Binding a mixed greasy and charged site on a fungal phosphoglycerate mutase

This site posed two chemical problems at once. Part of it was a hydrophobic helix near the target's N-terminus, while the rest mingled acids, arginines and nonpolar side chains. A binder had to cover the greasy surfaces and also make up for the water it stripped from the charges.

The target was a phosphoglycerate mutase from Eurotiales: MERTLKPFYLIGVIILLYYGCLSTSPKPIRPEMSFRLHIIRHAQGTHNIAHDKTIPDPPLTEEGIQQSEDLCRDFPYKEKVGLVITSPLQRTLQTATVGFEQSIDQKYYSKSSGRGITGGARLSLEPDAQAHSSRPCDTGSDISVLQSRFPGLSWDTLDMDSTFPAKKGIYATDAESLQLRGWRLQRRLEEYFTQLQNSERPDIVVLSHGGWLKYVIGQDVGVKAAKWKTFEVSFDEDSRIVVESSLSEDA

The starting binder, a helical protein of 90 residues, was: MTPEEAAALVANSPDPDDREGFRLFAEGFLKLRAGEEFELTRSQRRKVRKALKKLIDGVTDPQAKELLAERVRDVLRVMFVLAGDADDSR

Structure prediction before any mutation:
Amino acid sequence: MERTLKPFYLIGVIILLYYGCLSTSPKPIRPEMSFRLHIIRHAQGTHNIAHDKTIPDPPLTEEGIQQSEDLCRDFPYKEKVGLVITSPLQRTLQTATVGFEQSIDQKYYSKSSGRGITGGARLSLEPDAQAHSSRPCDTGSDISVLQSRFPGLSWDTLDMDSTFPAKKGIYATDAESLQLRGWRLQRRLEEYFTQLQNSERPDIVVLSHGGWLKYVIGQDVGVKAAKWKTFEVSFDEDSRIVVESSLSEDA
Amino acid sequence: MTPEEAAALVANSPDPDDREGFRLFAEGFLKLRAGEEFELTRSQRRKVRKALKKLIDGVTDPQAKELLAERVRDVLRVMFVLAGDADDSR
């Protein structure tokens, strides 16, 4: 009996996921529960100072690296961060790895570097957080190129994505597609917060692009390069973010 | 094939790696729902990815395939981000 039902249970999980009947949330979120969400815009890229949006997936400038080092020094919630979500564009990867080095787990850095934190935050490379437009500066590099430039990062989640860096399908750039992409990330944020809420590191960082951040928070954010805004958020019945308060702004 | 038929083929595959990959996915999903911690080795993560790719690729209707792929990838992203790392020697 029990052995003949194992495949049935596994198939049932797929069916329920397909019809949207299950989620990964372990328990209903309590209505009074709020979470700390940190929104970061990437540091200065080479396309910014050149005023040249045709530069493909541009890296940070030397000033952009310094801005990221300043972010690392000045960000006040370092010990509370359990997950850093970053766009997979080079400038956001650079901002994340430099700017959150005092939060991110040492496993995401080269063993010989001495960088990162024992028992630190997870780092997730999420294409939903990529830049909003189809301009070359907003289009990511091929995964193989990124892996060669950032060999210490985990590529497991990006390896499952057969569409990135293409700006089509789920990553199309029209307004409706961008709103759906924002909502997909909000749904995932609810799952992440629910799983982290009782940990020593319950906070989440979303490190992304100025033109896209409004789609995750539902309002214009106005965060400057390599700066942050911290929100207390909750989620409504459709997993959309509700901003309960703004805690801190530019340091 | 429908999503149910594709899932059944992977769940009953003659390849034990397909069966293990699918089992690990379903068990990891249930542990997430229960708020339980779990670990995956690098080898186990590869098995999960391969089994689910085979499952999705088996679905013939393009709209059903795209919807299933979206739902499965969202869960896998959460699962792989939150799972602990383990050595294969464990």

Every structure and binding effect here was computed, and none was measured. Each variant was built on the best design so far, called the baseline, and compared with it.

1. The first variant changed A to V at position 7, F to L at 29 and R to F at 77. The binder's A7 and F29 had lain against the target's hydrophobic helix, and its R77 had paired with target D161. With these changes in place, the binder was predicted to underperform the baseline. The pose moved: V7 and L29 reached only target L16, and F77 settled against target L83, S124 and Y192. No single change could be blamed, and the starting design stayed.

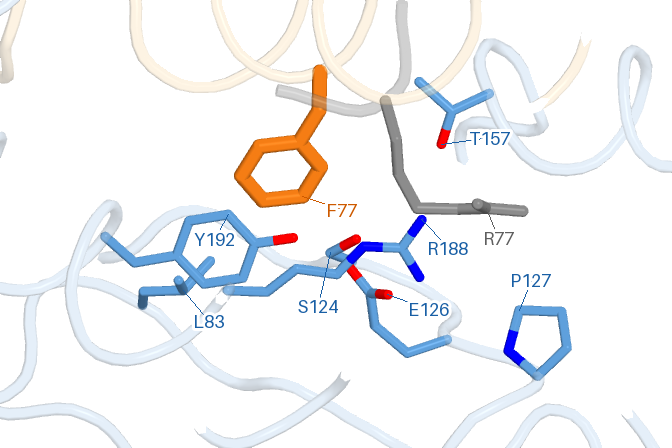
R to F at position 77 near target L83, S124 and Y192, with the old side chain gray, the new one orange and target residues blue. Each close-up shows one of several predicted models, with close polar atoms joined by dashes; the text goes by what most predictions agree on, which may be fewer bonds.

2. Next came R to L at position 23 and R to M at 71. R23 had grazed target L10, while R71 had hydrogen-bonded to the backbone of target L17 and Y18. The modeled complex suggested essentially unchanged binding, so the baseline stood. L23 met target L5, and M71 rested on target L17 and Y18, perhaps replacing hydrogen bonds with nonpolar contact of similar value.

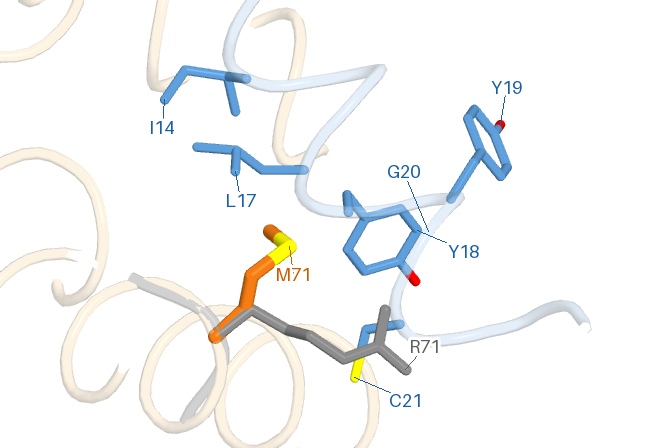
R to M at position 71, beside target L17 and Y18.

3. This variant changed R to N at position 49 and A to V at 64. R49 had formed a salt bridge with target D156 and touched M160; A64 had touched target Y18. Predicted binding was steady, and neither change was kept. N49 retained target M160 and V64 retained Y18, so the lost salt bridge seemed dispensable here.

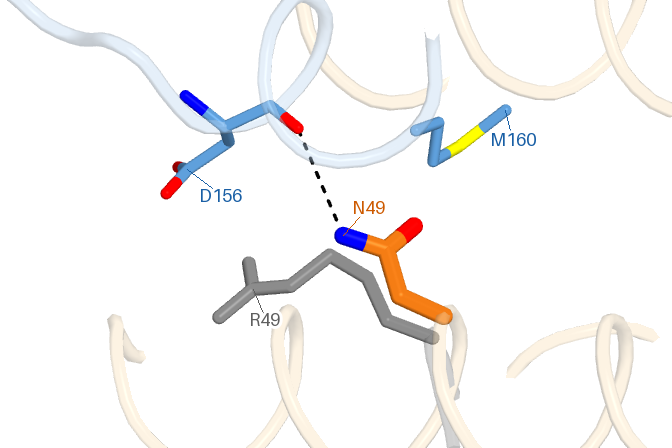
R to N at position 49, with target D156 and M160.

4. Position 70 went from E to A, and 89 from S to D. E70 had only brushed target R184, and S89 had no lasting partner. So altered, the binder was predicted to match the baseline, which remained. Neither new residue held a target contact, consistent with both positions being peripheral in this pose.

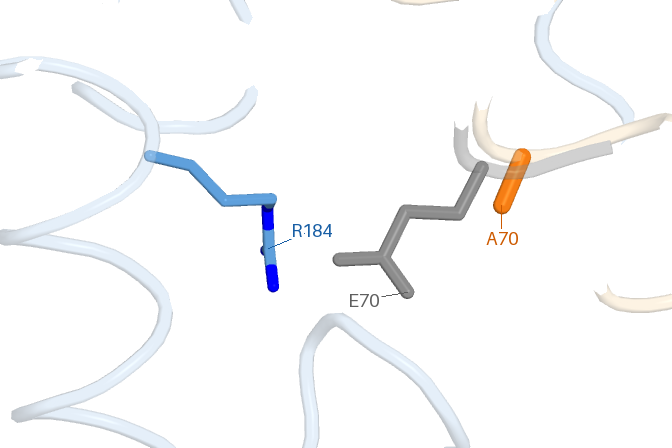
E to A at position 70, near target R184.

5. The changes were R to A at position 42, M to I at 79 and V to F at 81. Only V81 had engaged the target, nestling among its L83, S124 and Y192 and making a backbone hydrogen bond to R122. The model suggested looser binding, and the variant was dropped. F81 kept that bond and reached target L196, but polar contacts to target Q195, D156 and L17 disappeared elsewhere. The larger ring may have disturbed the binder's seating.

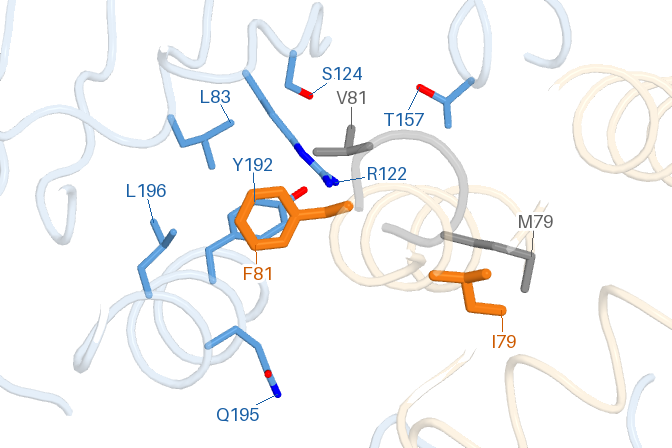
V to F at position 81 and M to I at 79, with target L83, R122, Y192 and L196.

6. Here R became K at position 33, M became R at 79 and V became M at 81. R33 had hydrogen-bonded to the backbone of target S23 and touched T24; M79 had no steady partner, and V81 occupied its niche. Predicted binding was far lower, so the baseline held. K33 kept the hydrogen bond and R79 gained one to target T24, but M81 touched only target R122. The binder's F29 also left target V13 and L17, so lost hydrophobic contact plausibly outweighed the new bond.

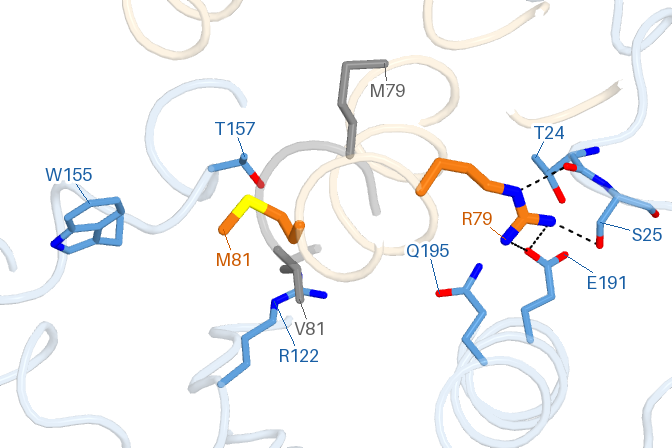
V to M at position 81 and M to R at 79, with target T24, S25 and R122.

7. This variant changed L to Q at position 32, R to Q at 71 and V to Y at 81. Their former partners on the target included T24 and Q195 for L32, L17 and Y18 for R71, and L83 and Y192 for V81. The binder was predicted to fall far short of the baseline and was discarded. It could not be placed reliably, leaving no trustworthy contacts to explain why.

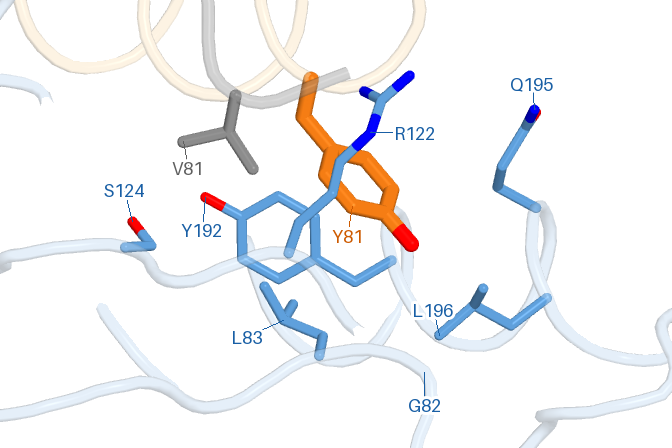
V to Y at position 81, with target L83, R122 and Y192.

8. Next were R to L at position 33 and D to E at 74. R33 had held the backbone of target S23, and D74 had paired with target R188. Modeling suggested much looser binding, and the baseline stayed. The binding mode was uncertain. Leucine's side chain cannot hydrogen-bond and glutamate reaches farther than aspartate, but either explanation was conjecture.

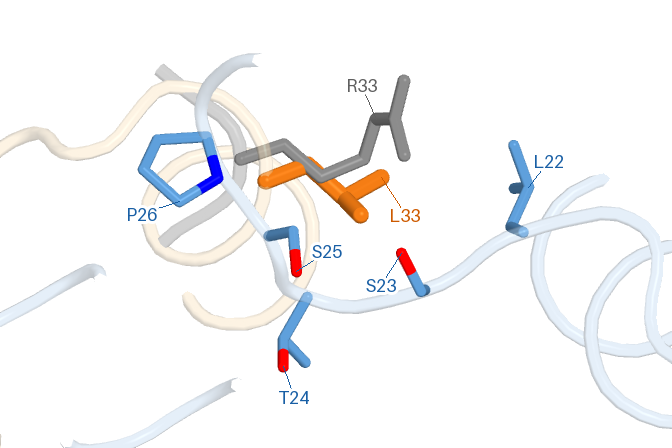
R to L at position 33, laid onto the earlier design's pose near target S23 and T24.

9. Position 25 went from F to Y, and 33 from R to Y. F25 had covered target I14 and L17, while R33 had met target S23 and T24. For this pair, predicted binding was far lower, and it was set aside. No dependable complex emerged. A hydroxyl might have suited the greasy helix poorly, though the changes could not be separated.

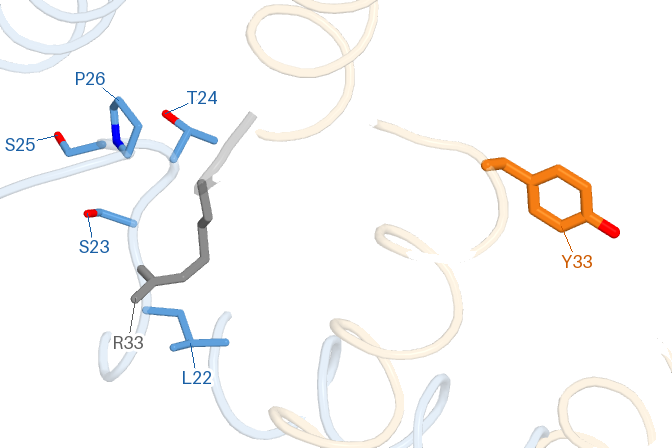
R to Y at position 33, laid onto the earlier design's pose near target S23 and T24.

10. The changes were L to T at position 67 and R to E at 77. L67 had touched target Y18; R77 had lain against target E126, T157 and R188 while pairing with D161. The binder was predicted to underperform the baseline by a wide margin, and was not retained. T67 still touched target Y18. E77 gained a salt bridge with target R188 but sat close to E126, where repulsion may have cost more than the pairing returned.

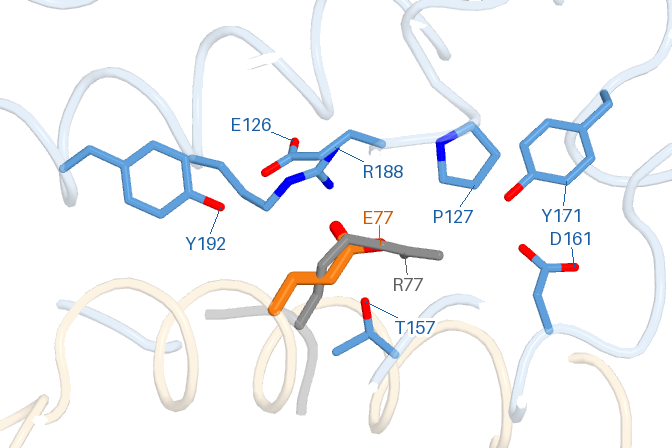
R to E at position 77, among target E126, T157, D161 and R188.

11. This variant changed A to R at position 8, L to I at 67 and R to D at 77. A8 had touched target I11, L67 target Y18, and R77 the mixed charges around target T157. The modeled complex suggested looser binding, leaving the baseline in place. R8 and I67 kept those partners, but D77 reached only target T157. A short acid probably covered this surface poorly.

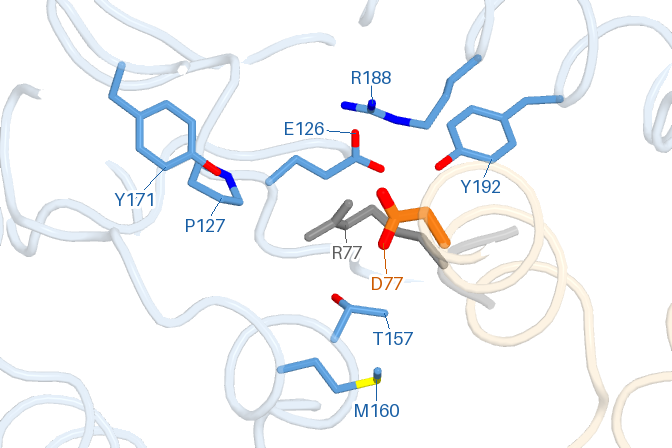
D in place of R at position 77, near target E126, T157 and R188.

12. Then came L to F at position 9 and R to L at 73. L9 had no steady target contact; R73 had hydrogen-bonded to target S162 and the backbone of M160. Predicted binding was higher, and this became the baseline. The pose shifted, with L73 against target T157 and D161 and the binder's R77 now reaching target P127. Leucine may have fitted more snugly, though F9, still without a target partner, could have acted indirectly.

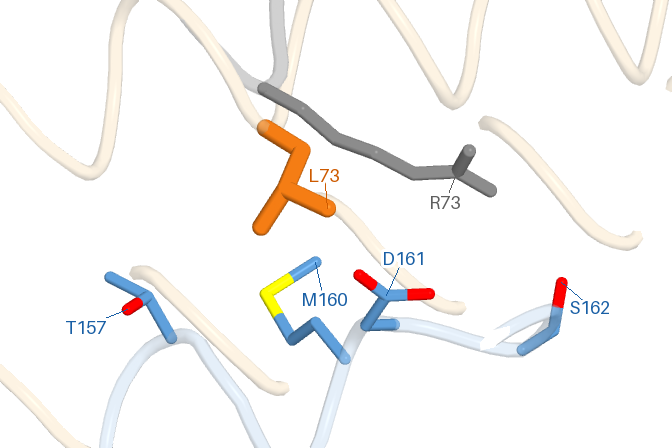
R to L at position 73, with target T157, M160, D161 and S162.

13. Position 26 went from A to V, and 52 from L to I. A26 had touched target V13, and L52 had skimmed target M160. The binder was predicted to match the baseline, so neither change was adopted. V26 spread across target L10, V13 and I14, and I52 met target M160, but the salt bridge from binder R49 to target D156 vanished. Gains and losses may have canceled.

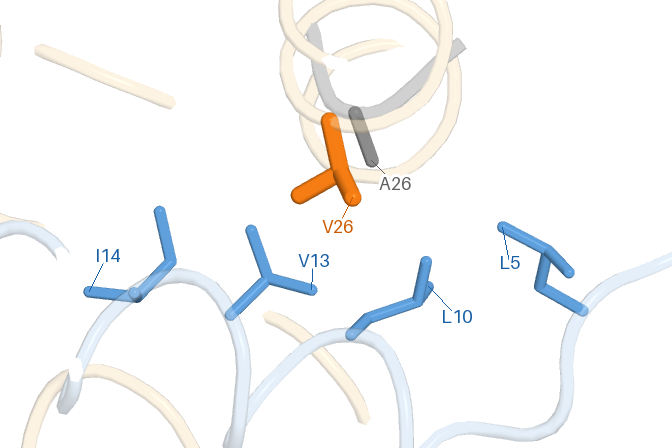
A to V at position 26, with target L10, V13 and I14.

14. This variant changed F to V at position 25, E to D at 39 and R to F at 77. F25 had covered target V13 and L17, E39 had no steady partner, and R77 had paired with target D161 while sitting near R188. The model suggested tighter binding, and all three changes entered the baseline. V25 merely grazed target I14 and D39 stayed free. F77 lay across target L125, E126, P127, T157 and R188, plausibly covering their nonpolar parts without charge repulsion. In the first variant, with different companions, the same ring had landed elsewhere.

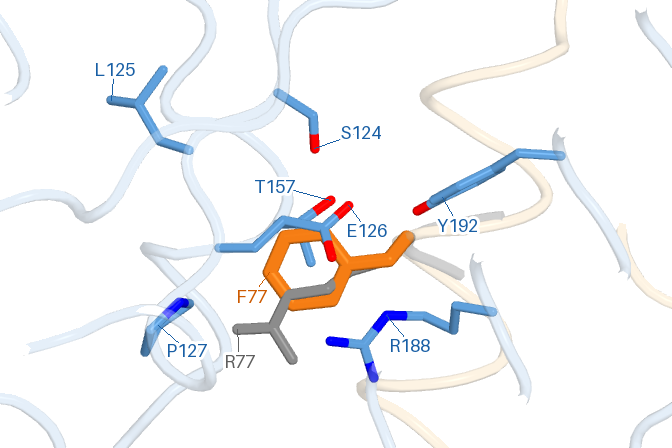
R to F at position 77, with target L125, E126, P127, T157 and R188.

15. Next were V to I at position 75 and F back to R at 77. V75 had touched target L17, and F77 the patch around target P127. Predicted binding was lower, and the baseline stood. The pose moved, taking I75 to target L16 and G20. R77 regained target D161 but again approached the like charge of R188. This supported the case for phenylalanine without isolating it.

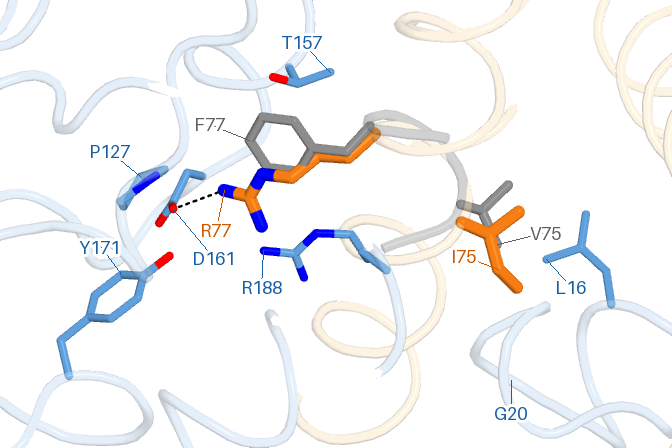
F to R at position 77 and V to I at 75, with target L16, G20, D161 and R188.

16. Here R became N at position 33, and K became M at 53. R33 by now only brushed target T24, S25 and P26, while K53 touched target M160. The binder was predicted to trail the baseline badly and was dropped. N33 had no steady partner and M53 kept target M160, but the pose shifted, parting binder V75 from target L17 and F77 from R188. The changed residues' own contacts did not explain so large a loss.

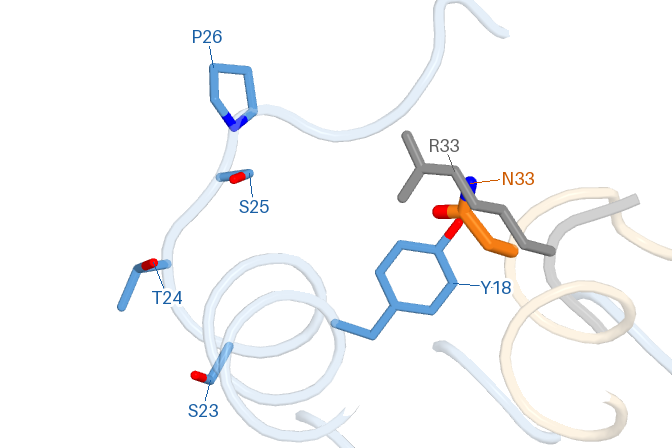
R to N at position 33, near target T24, S25 and P26.

17. The changes were R to E at position 33 and E to R at 70. R33 had skirted the target's T24 loop, while E70 now touched target I170 and paired with R184. The modeled complex suggested looser binding, and the baseline was kept. In a shifted pose, E33 held no contact and R70 faced target R184, likely turning attraction into repulsion.

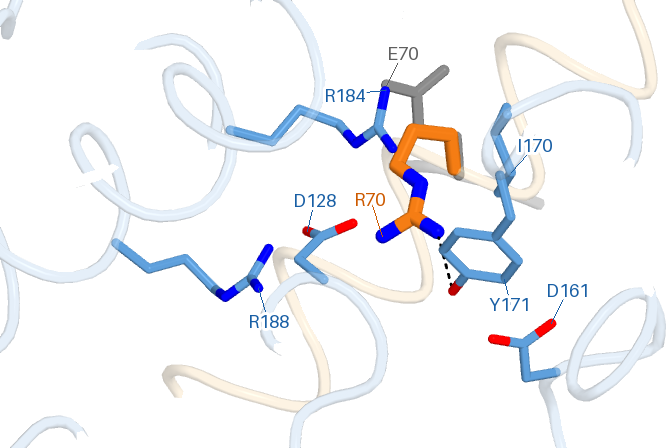
E to R at position 70, with target I170 and R184.

The best design was variant 14, carrying F9, V25, D39, L73 and F77. It was predicted to bind far better than the start, with a confidently modeled interface: MTPEEAAAFVANSPDPDDREGFRLVAEGFLKLRAGEEFDLTRSQRRKVRKALKKLIDGVTDPQAKELLAERVLDVLFVMFVLAGDADDSR

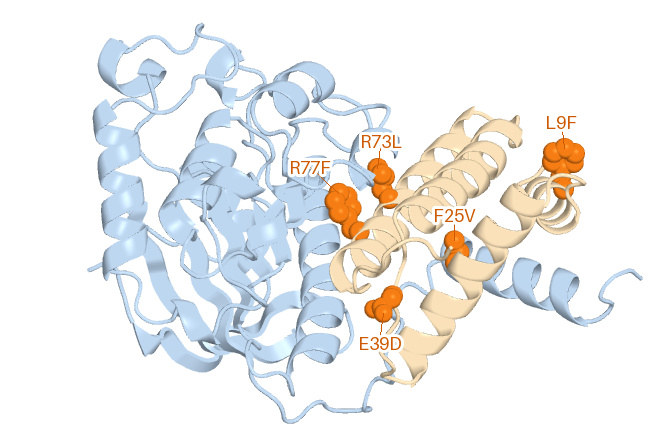
The final complex, with the target pale blue, the binder pale orange and side chains that differ from the start as orange spheres.

What, then, did this target want? The predictions favored nonpolar cover for its N-terminal helix, supplied by binder residues including F22, A26, F29, L67, L68 and V75. The binder's fourth helix carried most of the remaining interface, with leucine at 73 against target M160 and D161, phenylalanine at 77 across P127 and R188, and a compact valine at 81 against L83 and Y192. Binder acids E70, D74 and D85 met the target's R184, R187, R188 and K107, although alanine at 70 had been tolerated in the earlier pose.

The predictions disfavored variants with an acid at 77, a larger residue at 81, arginine at 70 or any tested replacement of R33. Because changes always came in groups, these remained inferences. Overall, the models favored well-fitted nonpolar side chains, even beside charged residues, and a new salt bridge or hydrogen bond did not by itself ensure better predicted binding.